# Nanobody substitutions against Rv2228c

Our target was the RNase H type-1 domain of the bifunctional protein Rv2228c from Mycobacterium tuberculosis.

Target sequence: MKVVIEADGGSRGNPGPAGYGAVVWTADHSTVLAESKQAIGRATNNVAEYRGLIAGLDDAVKLGATEAAVLMDSKLVVEQMSGRWKVKHPDLLKLYVQAQALASQFRRINYEWVPRARNTYADRLANDAMDAAAQSAAA

Starting nanobody, numbered sequentially along the chain: QWQLVESGGGLVQAGGSLRLSCTASGFTVRNNNMGWYRQTAGNEREWVAFIVVDGDAAYADSVKGRFTISRDNAKNTVYLQMNSLKPEDTAVYYCATNRPRGTTWESYWGQGTPVTVSS

Co-folded model of the target and the binder:
Amino acid sequence: MKVVIEADGGSRGNPGPAGYGAVVWTADHSTVLAESKQAIGRATNNVAEYRGLIAGLDDAVKLGATEAAVLMDSKLVVEQMSGRWKVKHPDLLKLYVQAQALASQFRRINYEWVPRARNTYADRLANDAMDAAAQSAAA
Amino acid sequence: QWQLVESGGGLVQAGGSLRLSCTASGFTVRNNNMGWYRQTAGNEREWVAFIVVDGDAAYADSVKGRFTISRDNAKNTVYLQMNSLKPEDTAVYYCATNRPRGTTWESYWGQGTPVTVSS
């Protein structure tokens, strides 16, 4: 089974109240198979982006997917996962290793950068999670 | 031409140790991310340990503190040191890597080496 994975993450303040969203679609990008969103406390945008990627990969593995195309509006994550950029920041390195461990379970996988306007579903899920995190921090 | 051959599996009592080996050919373990996975009968394959090119490693929660992944670049081999083994660790263990093919990554797997942990 081939899927399309969209993921996004962010924080209010960078660092600040953070969250992520992920959605797994059918290969033709027409039907949602799974979605995840979660507040993750205080974090940077890049940490939240990686946490969204990890959730999306995990969801797709649990669905039995063997091939995936990953779409994200984070150039840093796409380039690092594609092997074109080195991961140097300690906070990201552990997440990168975890993401690569999950990605290795797919027979085939690729990573594509997309503009935010083409990542609106995952963006909405991430914003919902960030807003929940901000409300909890204010309480 | 990229090939992985696991060895070192066997029967061991709970609390014991085993070291699994994965020897690569057609590429170098130095320049590739490497992972260990396991599968029990009737279940999906699960991630166990993963090591990236720069030597950083991560582990599944169920094995943290008990298992260690490492590589020996001179022997082109990756190891999984398994300590404090439990019956739940009984599985076929697989070594894997990813090969770039244009913009796509393709996974390569060994044949697997069975591990049985008796109580």

Binding was never measured here, and every structure and outcome came from a computational prediction.

## The helical face and the strand edge

The first trial combined F50H in the binder's CDR2 with E106S in CDR3, and predicted binding was far weaker. Phe50 had rested against Val97, Gln100 and Ala101 on a target helix, while Glu106 had made a salt bridge to target Arg108. Afterward, the model could not place the nanobody reliably. Either the more polar ring or the lost charge could have been responsible, and the starting design stayed the current lead.

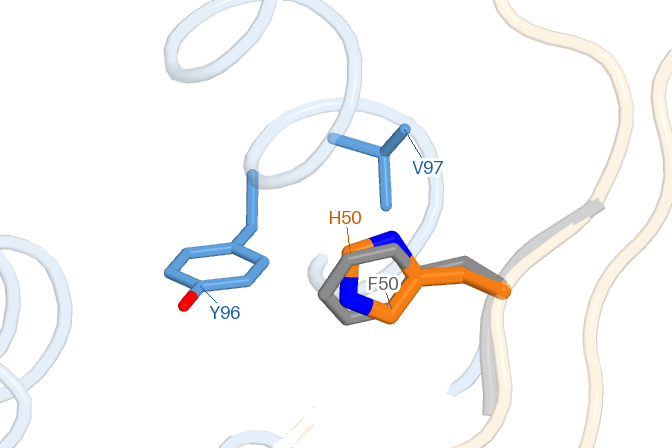
F50H near target Tyr96 and Val97, with the old binder overlaid on the new pose, the old side chain gray, the new one orange and target residues blue. Throughout, dashed lines are the polar contacts of just the one model drawn; only those that persist from model to model count as bonds in the text.

S107A, in CDR3, ranked lower. The serine had hydrogen-bonded to the backbone of target Phe106, in the loop after the helix. Alanine kept the main-chain bond to target Arg107 but had no hydroxyl for Phe106, a loss apparently not offset by a new bond from binder Asn33 to target Tyr96.

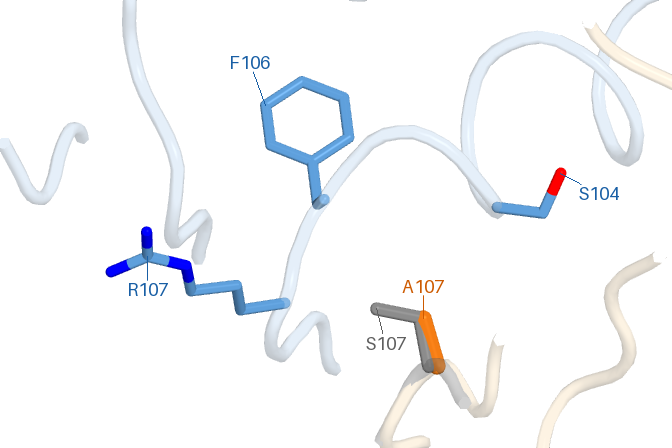
S107A beside target Ser104, Phe106 and Arg107.

Nearby in CDR3, W105Q left predicted binding essentially unchanged. Tryptophan had lain against target Ser82 and Tyr111, its backbone paired with Ile109 on a target strand. Glutamine kept that pairing, leaned on Ile109 and hydrogen-bonded to the Ser82 backbone. These contacts, with a new bond from binder Arg45 to the backbone of target Gln105, may have compensated for the ring. The current lead kept Trp105.

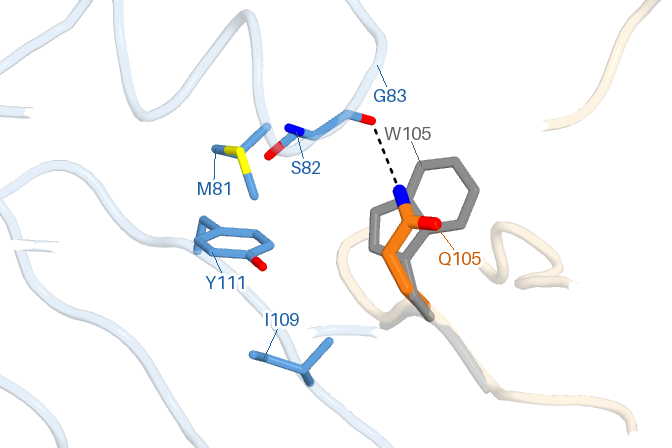
W105Q with target Ser82, Ile109 and Tyr111.

The next trial brought N31D, D56A and T104I together, one in each CDR, and predicted binding was improved. Position 31 had no lasting target contact either way, position 56 stayed against target Leu93, and position 104 stayed against target Arg108. Alanine may have suited the leucine better than a carboxylate did, and isoleucine may have suited the arginine's hydrocarbon stem, but we could not separate the effects. All three entered the current lead.

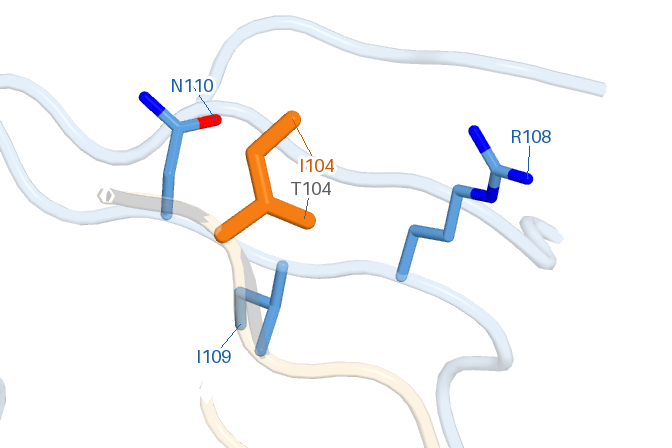
T104I alongside target Arg108, Ile109 and Asn110.

Pairing A57M in CDR2 with W105G was strongly disfavored by the calculation. Methionine, like alanine, only grazed target Val97. Glycine preserved the backbone bond to target Ile109 but gave up Ser82 and Tyr111. Binder Glu106 also stopped leaning on target Arg108, although contacts appeared elsewhere. The missing ring seemed the likelier cause, without being tested alone.

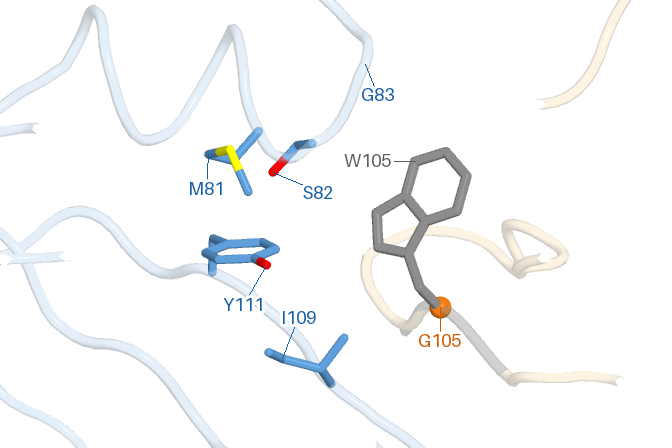
W105G near target Ser82, Ile109 and Tyr111.

## The CDR2 turn

Back in CDR2, A56T ranked higher and was carried forward. Where alanine had touched target Leu93, threonine met Val97, one helical turn along, and binder framework residue Trp109 gained contact with target Gln105. In this background, a small branched side chain may have seated the nanobody better.

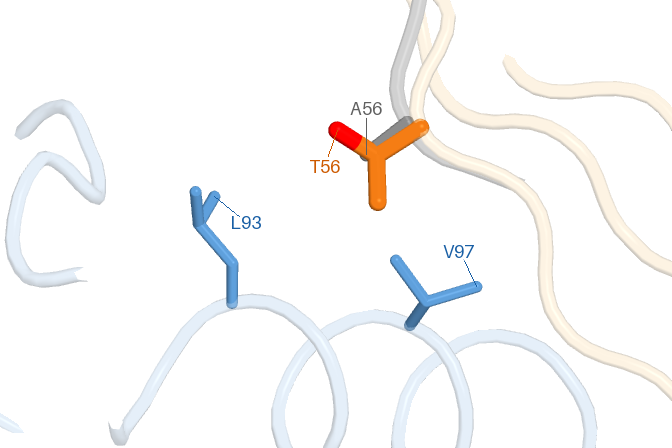
A56T with target Leu93 and Val97.

With D54S, predicted binding was slightly stronger, and serine joined the current lead. The aspartate had only brushed target Leu93, and serine made no persistent contact. Removing a charge near a hydrophobic side chain was one plausible explanation for the small gain.

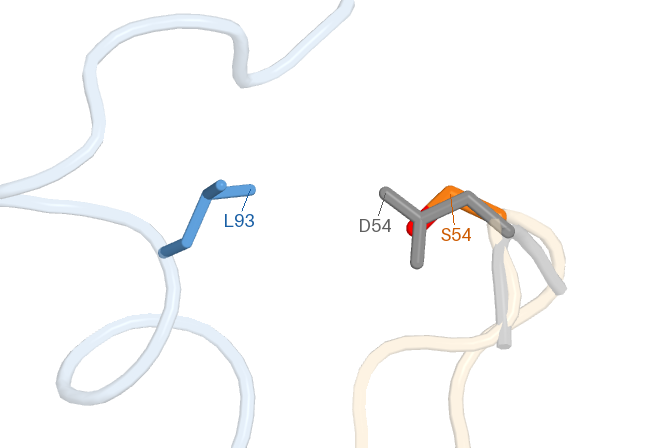
D54S near target Leu93.

## The aromatic contacts of CDR3 and CDR2

Together, I104T and W105R made the nanobody less likely to bind, by the model. Threonine still touched target Arg108. Arginine kept the main-chain bond to target Ile109, but traded the ring's contacts with Ser82 and Tyr111 for a hydrogen bond to the Met81 backbone. Both substitutions reduced hydrophobic surface, so either could have contributed.

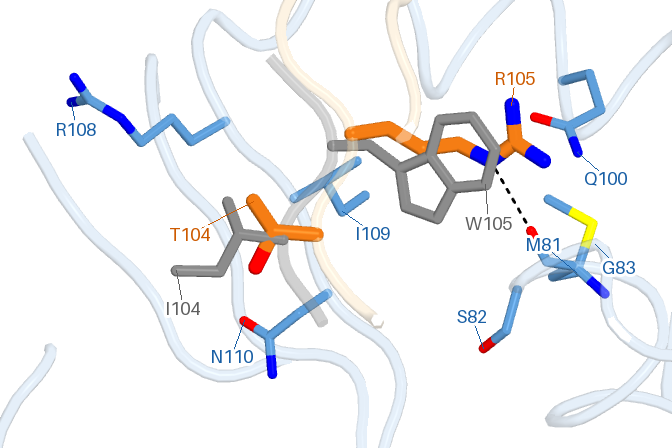
W105R and I104T among target Met81, Ser82, Arg108 and Ile109.

F50Y ranked about level with the current lead and was not kept. Tyrosine covered target Val97, Gln100 and Ala101 as phenylalanine had, and replaced a packing contact with target Ser104 by a hydrogen bond. Meanwhile, binder Arg45 lost its bond to target Gln105. The site seemed to accommodate the hydroxyl without any net benefit.

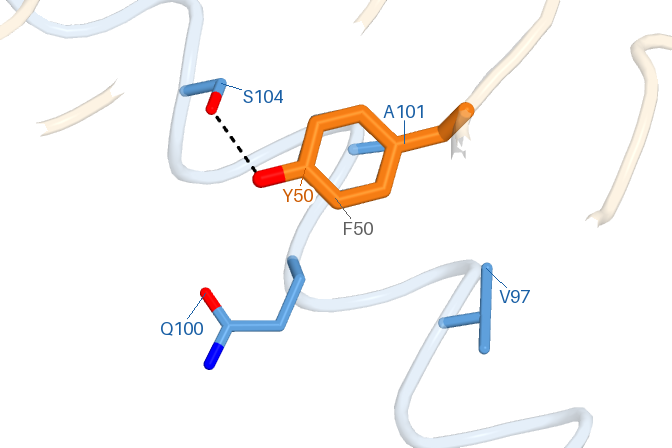
F50Y against target Val97, Gln100, Ala101 and Ser104.

W105D reduced predicted binding sharply. The backbone bond to target Ile109 survived, but the contacts with Ser82 and Tyr111 vanished, and binder Phe50 drew away from target Ser104. Unlike glutamine, aspartate found no replacement contacts. A short, charged side chain probably paid for shedding water here and received little in return.

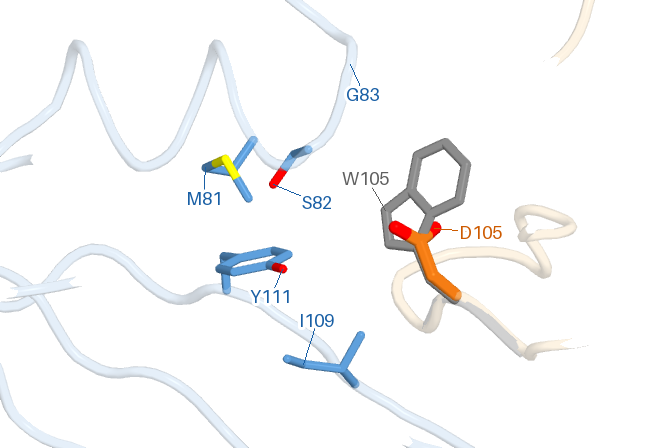
W105D beside target Ser82, Ile109 and Tyr111.

The calculation also disfavored W105L. Leucine kept the backbone bond and lay against target Ile109, yet reached neither Ser82 nor Tyr111. Binder Arg45 and Trp109 also lost their contacts with target Gln105. Hydrophobicity alone was apparently not enough at this position.

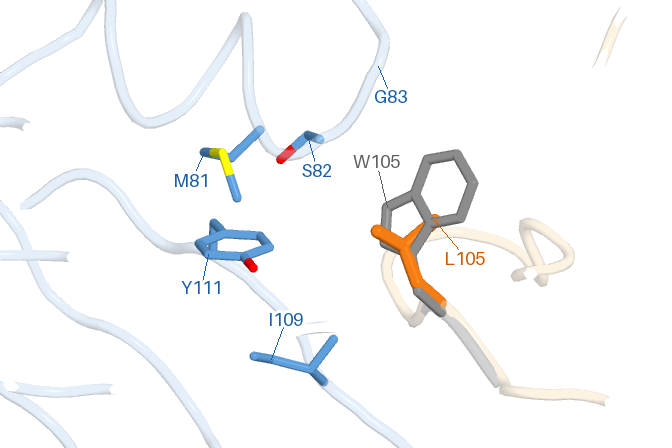
W105L with target Ser82, Ile109 and Tyr111.

With W105I, predicted binding was about the same as for the current lead, which retained tryptophan. Isoleucine held the backbone bond and touched both Ile109 and Tyr111 of the target, while binder Ile104 picked up target Asn110. Reaching Tyr111 may have set it apart from leucine, as may the preference of beta-branched residues for an extended backbone.

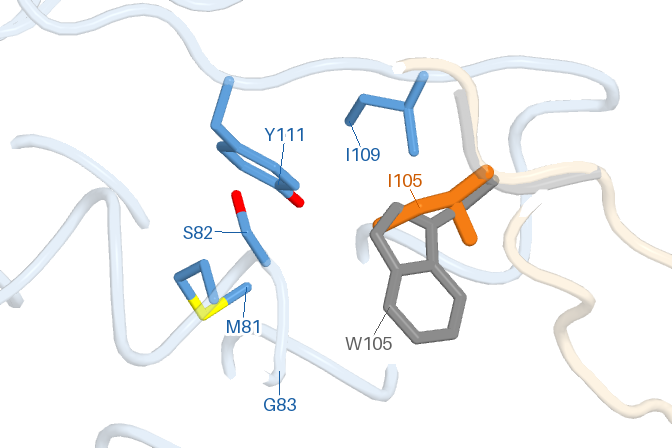
W105I near target Ser82, Ile109 and Tyr111.

In CDR2, F50G ranked far lower. Phenylalanine had spanned target Val97, Gln100, Ala101 and Ser104, and with glycine the model found no dependable arrangement of the complex. Because this substitution came alone, it pointed to the ring as a main support of the interface.

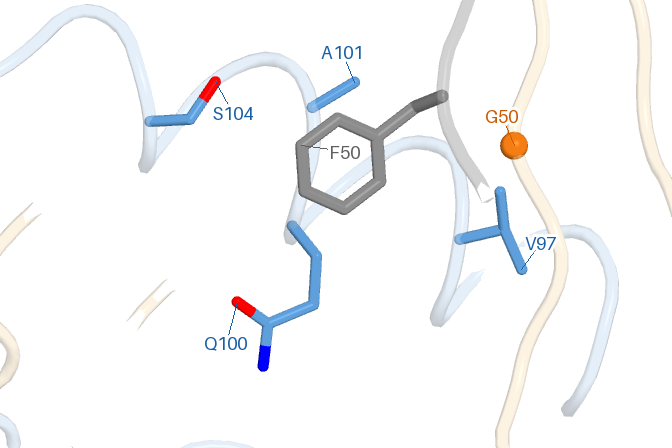
F50G facing target Val97, Gln100, Ala101 and Ser104.

## Along the helix and across to the strand

A57T in CDR2 and N98T in CDR3 were jointly favored by the calculation, and both passed into the current lead. Position 57 still only skimmed target Val97. Thr98 stayed against target Ser104 but lacked the hydrogen bond that asparagine had made. These contacts did not explain the gain, and neither substitution could be credited alone.

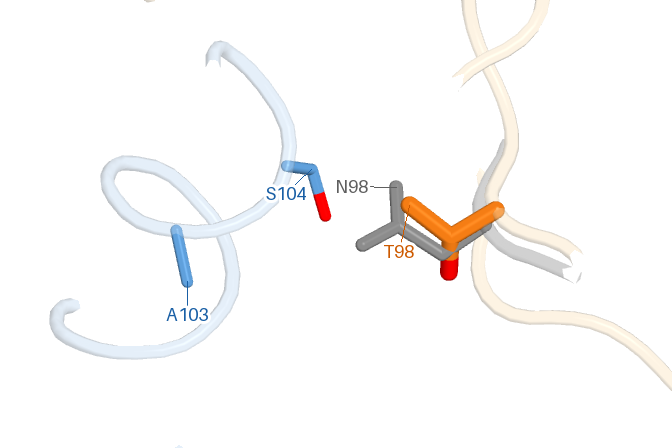
N98T beside target Ala103 and Ser104.

When V52T, T98N and I104G came together, predicted binding was much weaker. In CDR2, Val52 had nestled against target Tyr96 and Val97, which the more polar threonine scarcely reached. Gly104 lost the contact with target Arg108, while Asn98 regained its bond to target Ser104. Framework contacts shifted too, with binder Tyr37 moving from target Gln105 toward Ala101 and Ser104. Poorer packing at binder positions 52 and 104 was a reasonable suspect, though the causes were entangled.

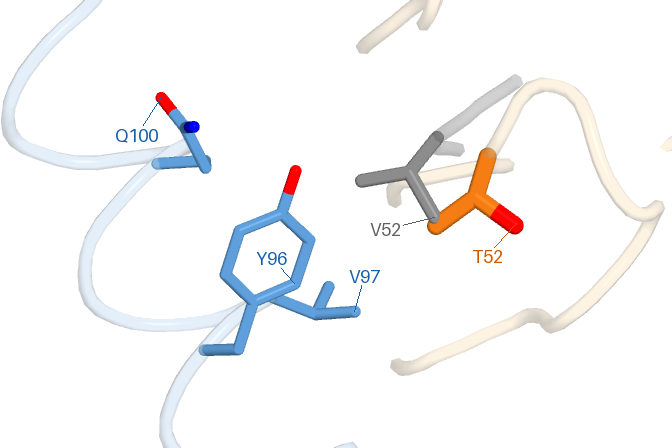
V52T with target Tyr96, Val97 and Gln100.

F50Y, tried on this newer background, again left predicted binding roughly unchanged. Tyrosine kept all of the ring's helix contacts and added a hydrogen bond to target Ser104, while binder Trp47 lost touch with target Leu102. The new bond may merely have replaced one to water. Phe50 stayed.

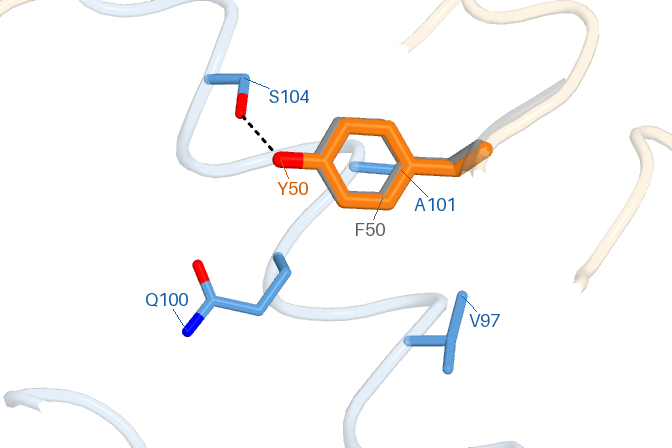
F50Y alongside target Val97, Gln100, Ala101 and Ser104.

T56A ranked slightly higher and became part of the current lead. The contact moved from target Val97 back to Leu93. We saw the opposite preference earlier, before Ser54, Thr57 and Thr98 were in the binder, so the choice may have depended on those surroundings. The contacts themselves did not account for the reversal.

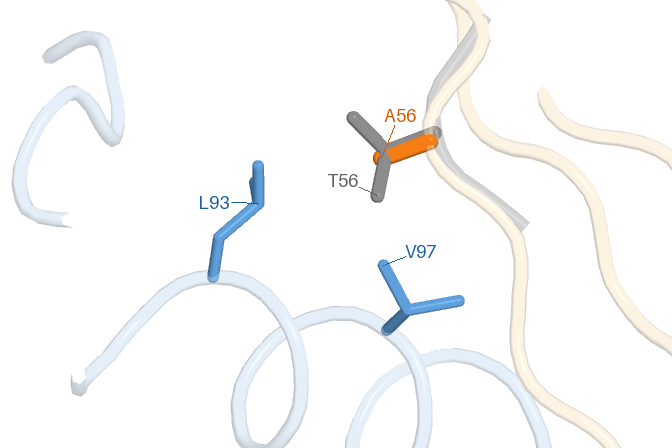
T56A near target Leu93 and Val97.

V52Y made the nanobody far less likely to bind, by the model. Valine had fitted against target Tyr96 and Val97, whereas tyrosine yielded no trustworthy placement. The large ring probably needed more room than the helix allowed.

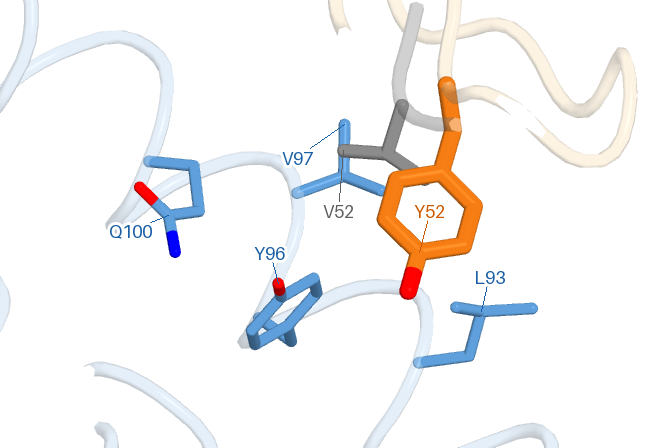
V52Y among target Leu93, Tyr96, Val97 and Gln100.

A trial combining A56L, W105Y and S107I greatly reduced predicted binding. Ala56 had touched target Leu93, Trp105 had covered target Ser82 and Tyr111, and Ser107 had bonded to the backbone of target Phe106. The new complex was too uncertain to read. Losing the serine hydroxyl echoed S107A, but added bulk or the altered ring could also have mattered.

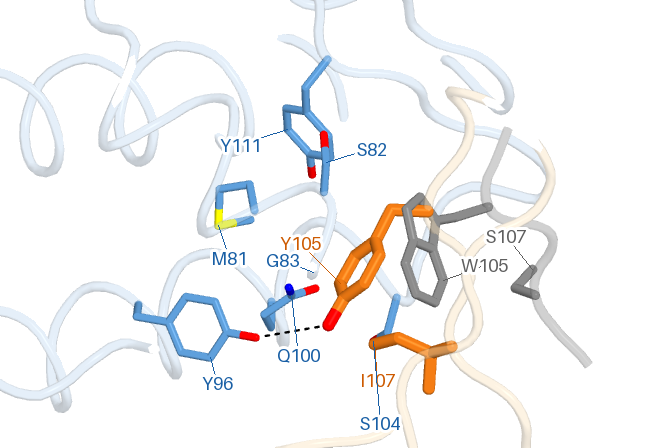
W105Y and S107I with target residues including Ser82, Ser104 and Tyr111.

## The whole interface

The best design overall carried N31D, D54S, D56A, A57T, N98T and T104I. Its predicted binding was far stronger than that of the start, and its interface was modelled with confidence.

Final sequence: QWQLVESGGGLVQAGGSLRLSCTASGFTVRDNNMGWYRQTAGNEREWVAFIVVSGATAYADSVKGRFTISRDNAKNTVYLQMNSLKPEDTAVYYCATTRPRGTIWESYWGQGTPVTVSS

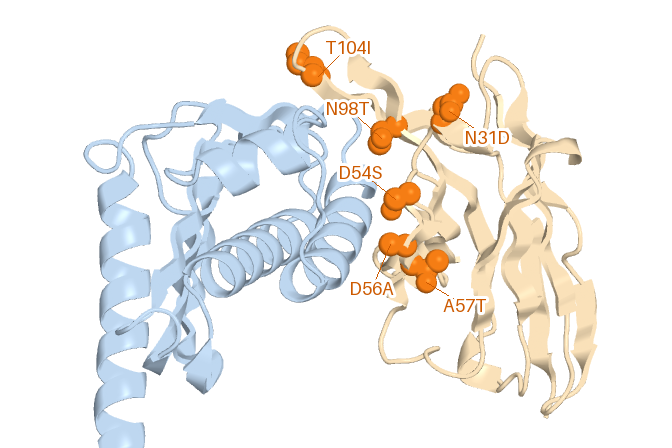
The final complex, with the target pale blue, the binder pale orange and side chains that differ from the start as orange spheres.

So what did this target want from a binder? Against its helix, the predictions favored phenylalanine or tyrosine at binder position 50 and a compact valine at 52, with small, uncharged residues at 54 and 56. Binder Tyr37, Trp47 and Ala58 also lined the helix but were never varied, and Thr98 rested against target Ser104.

Along the target's loop and strand, the predictions favored CDR3 backbone pairing supported by suitable side chains: serine at 107 for its hydroxyl, and tryptophan at 105, where isoleucine or glutamine did about as well. Binder Ile104 and Glu106 met target Arg108 with hydrophobic surface and opposite charge, though neither was tested alone. The clearest things to avoid, by the model, were glycine at 50, tyrosine at 52, aspartate or leucine at 105, and loss of the hydroxyl at 107.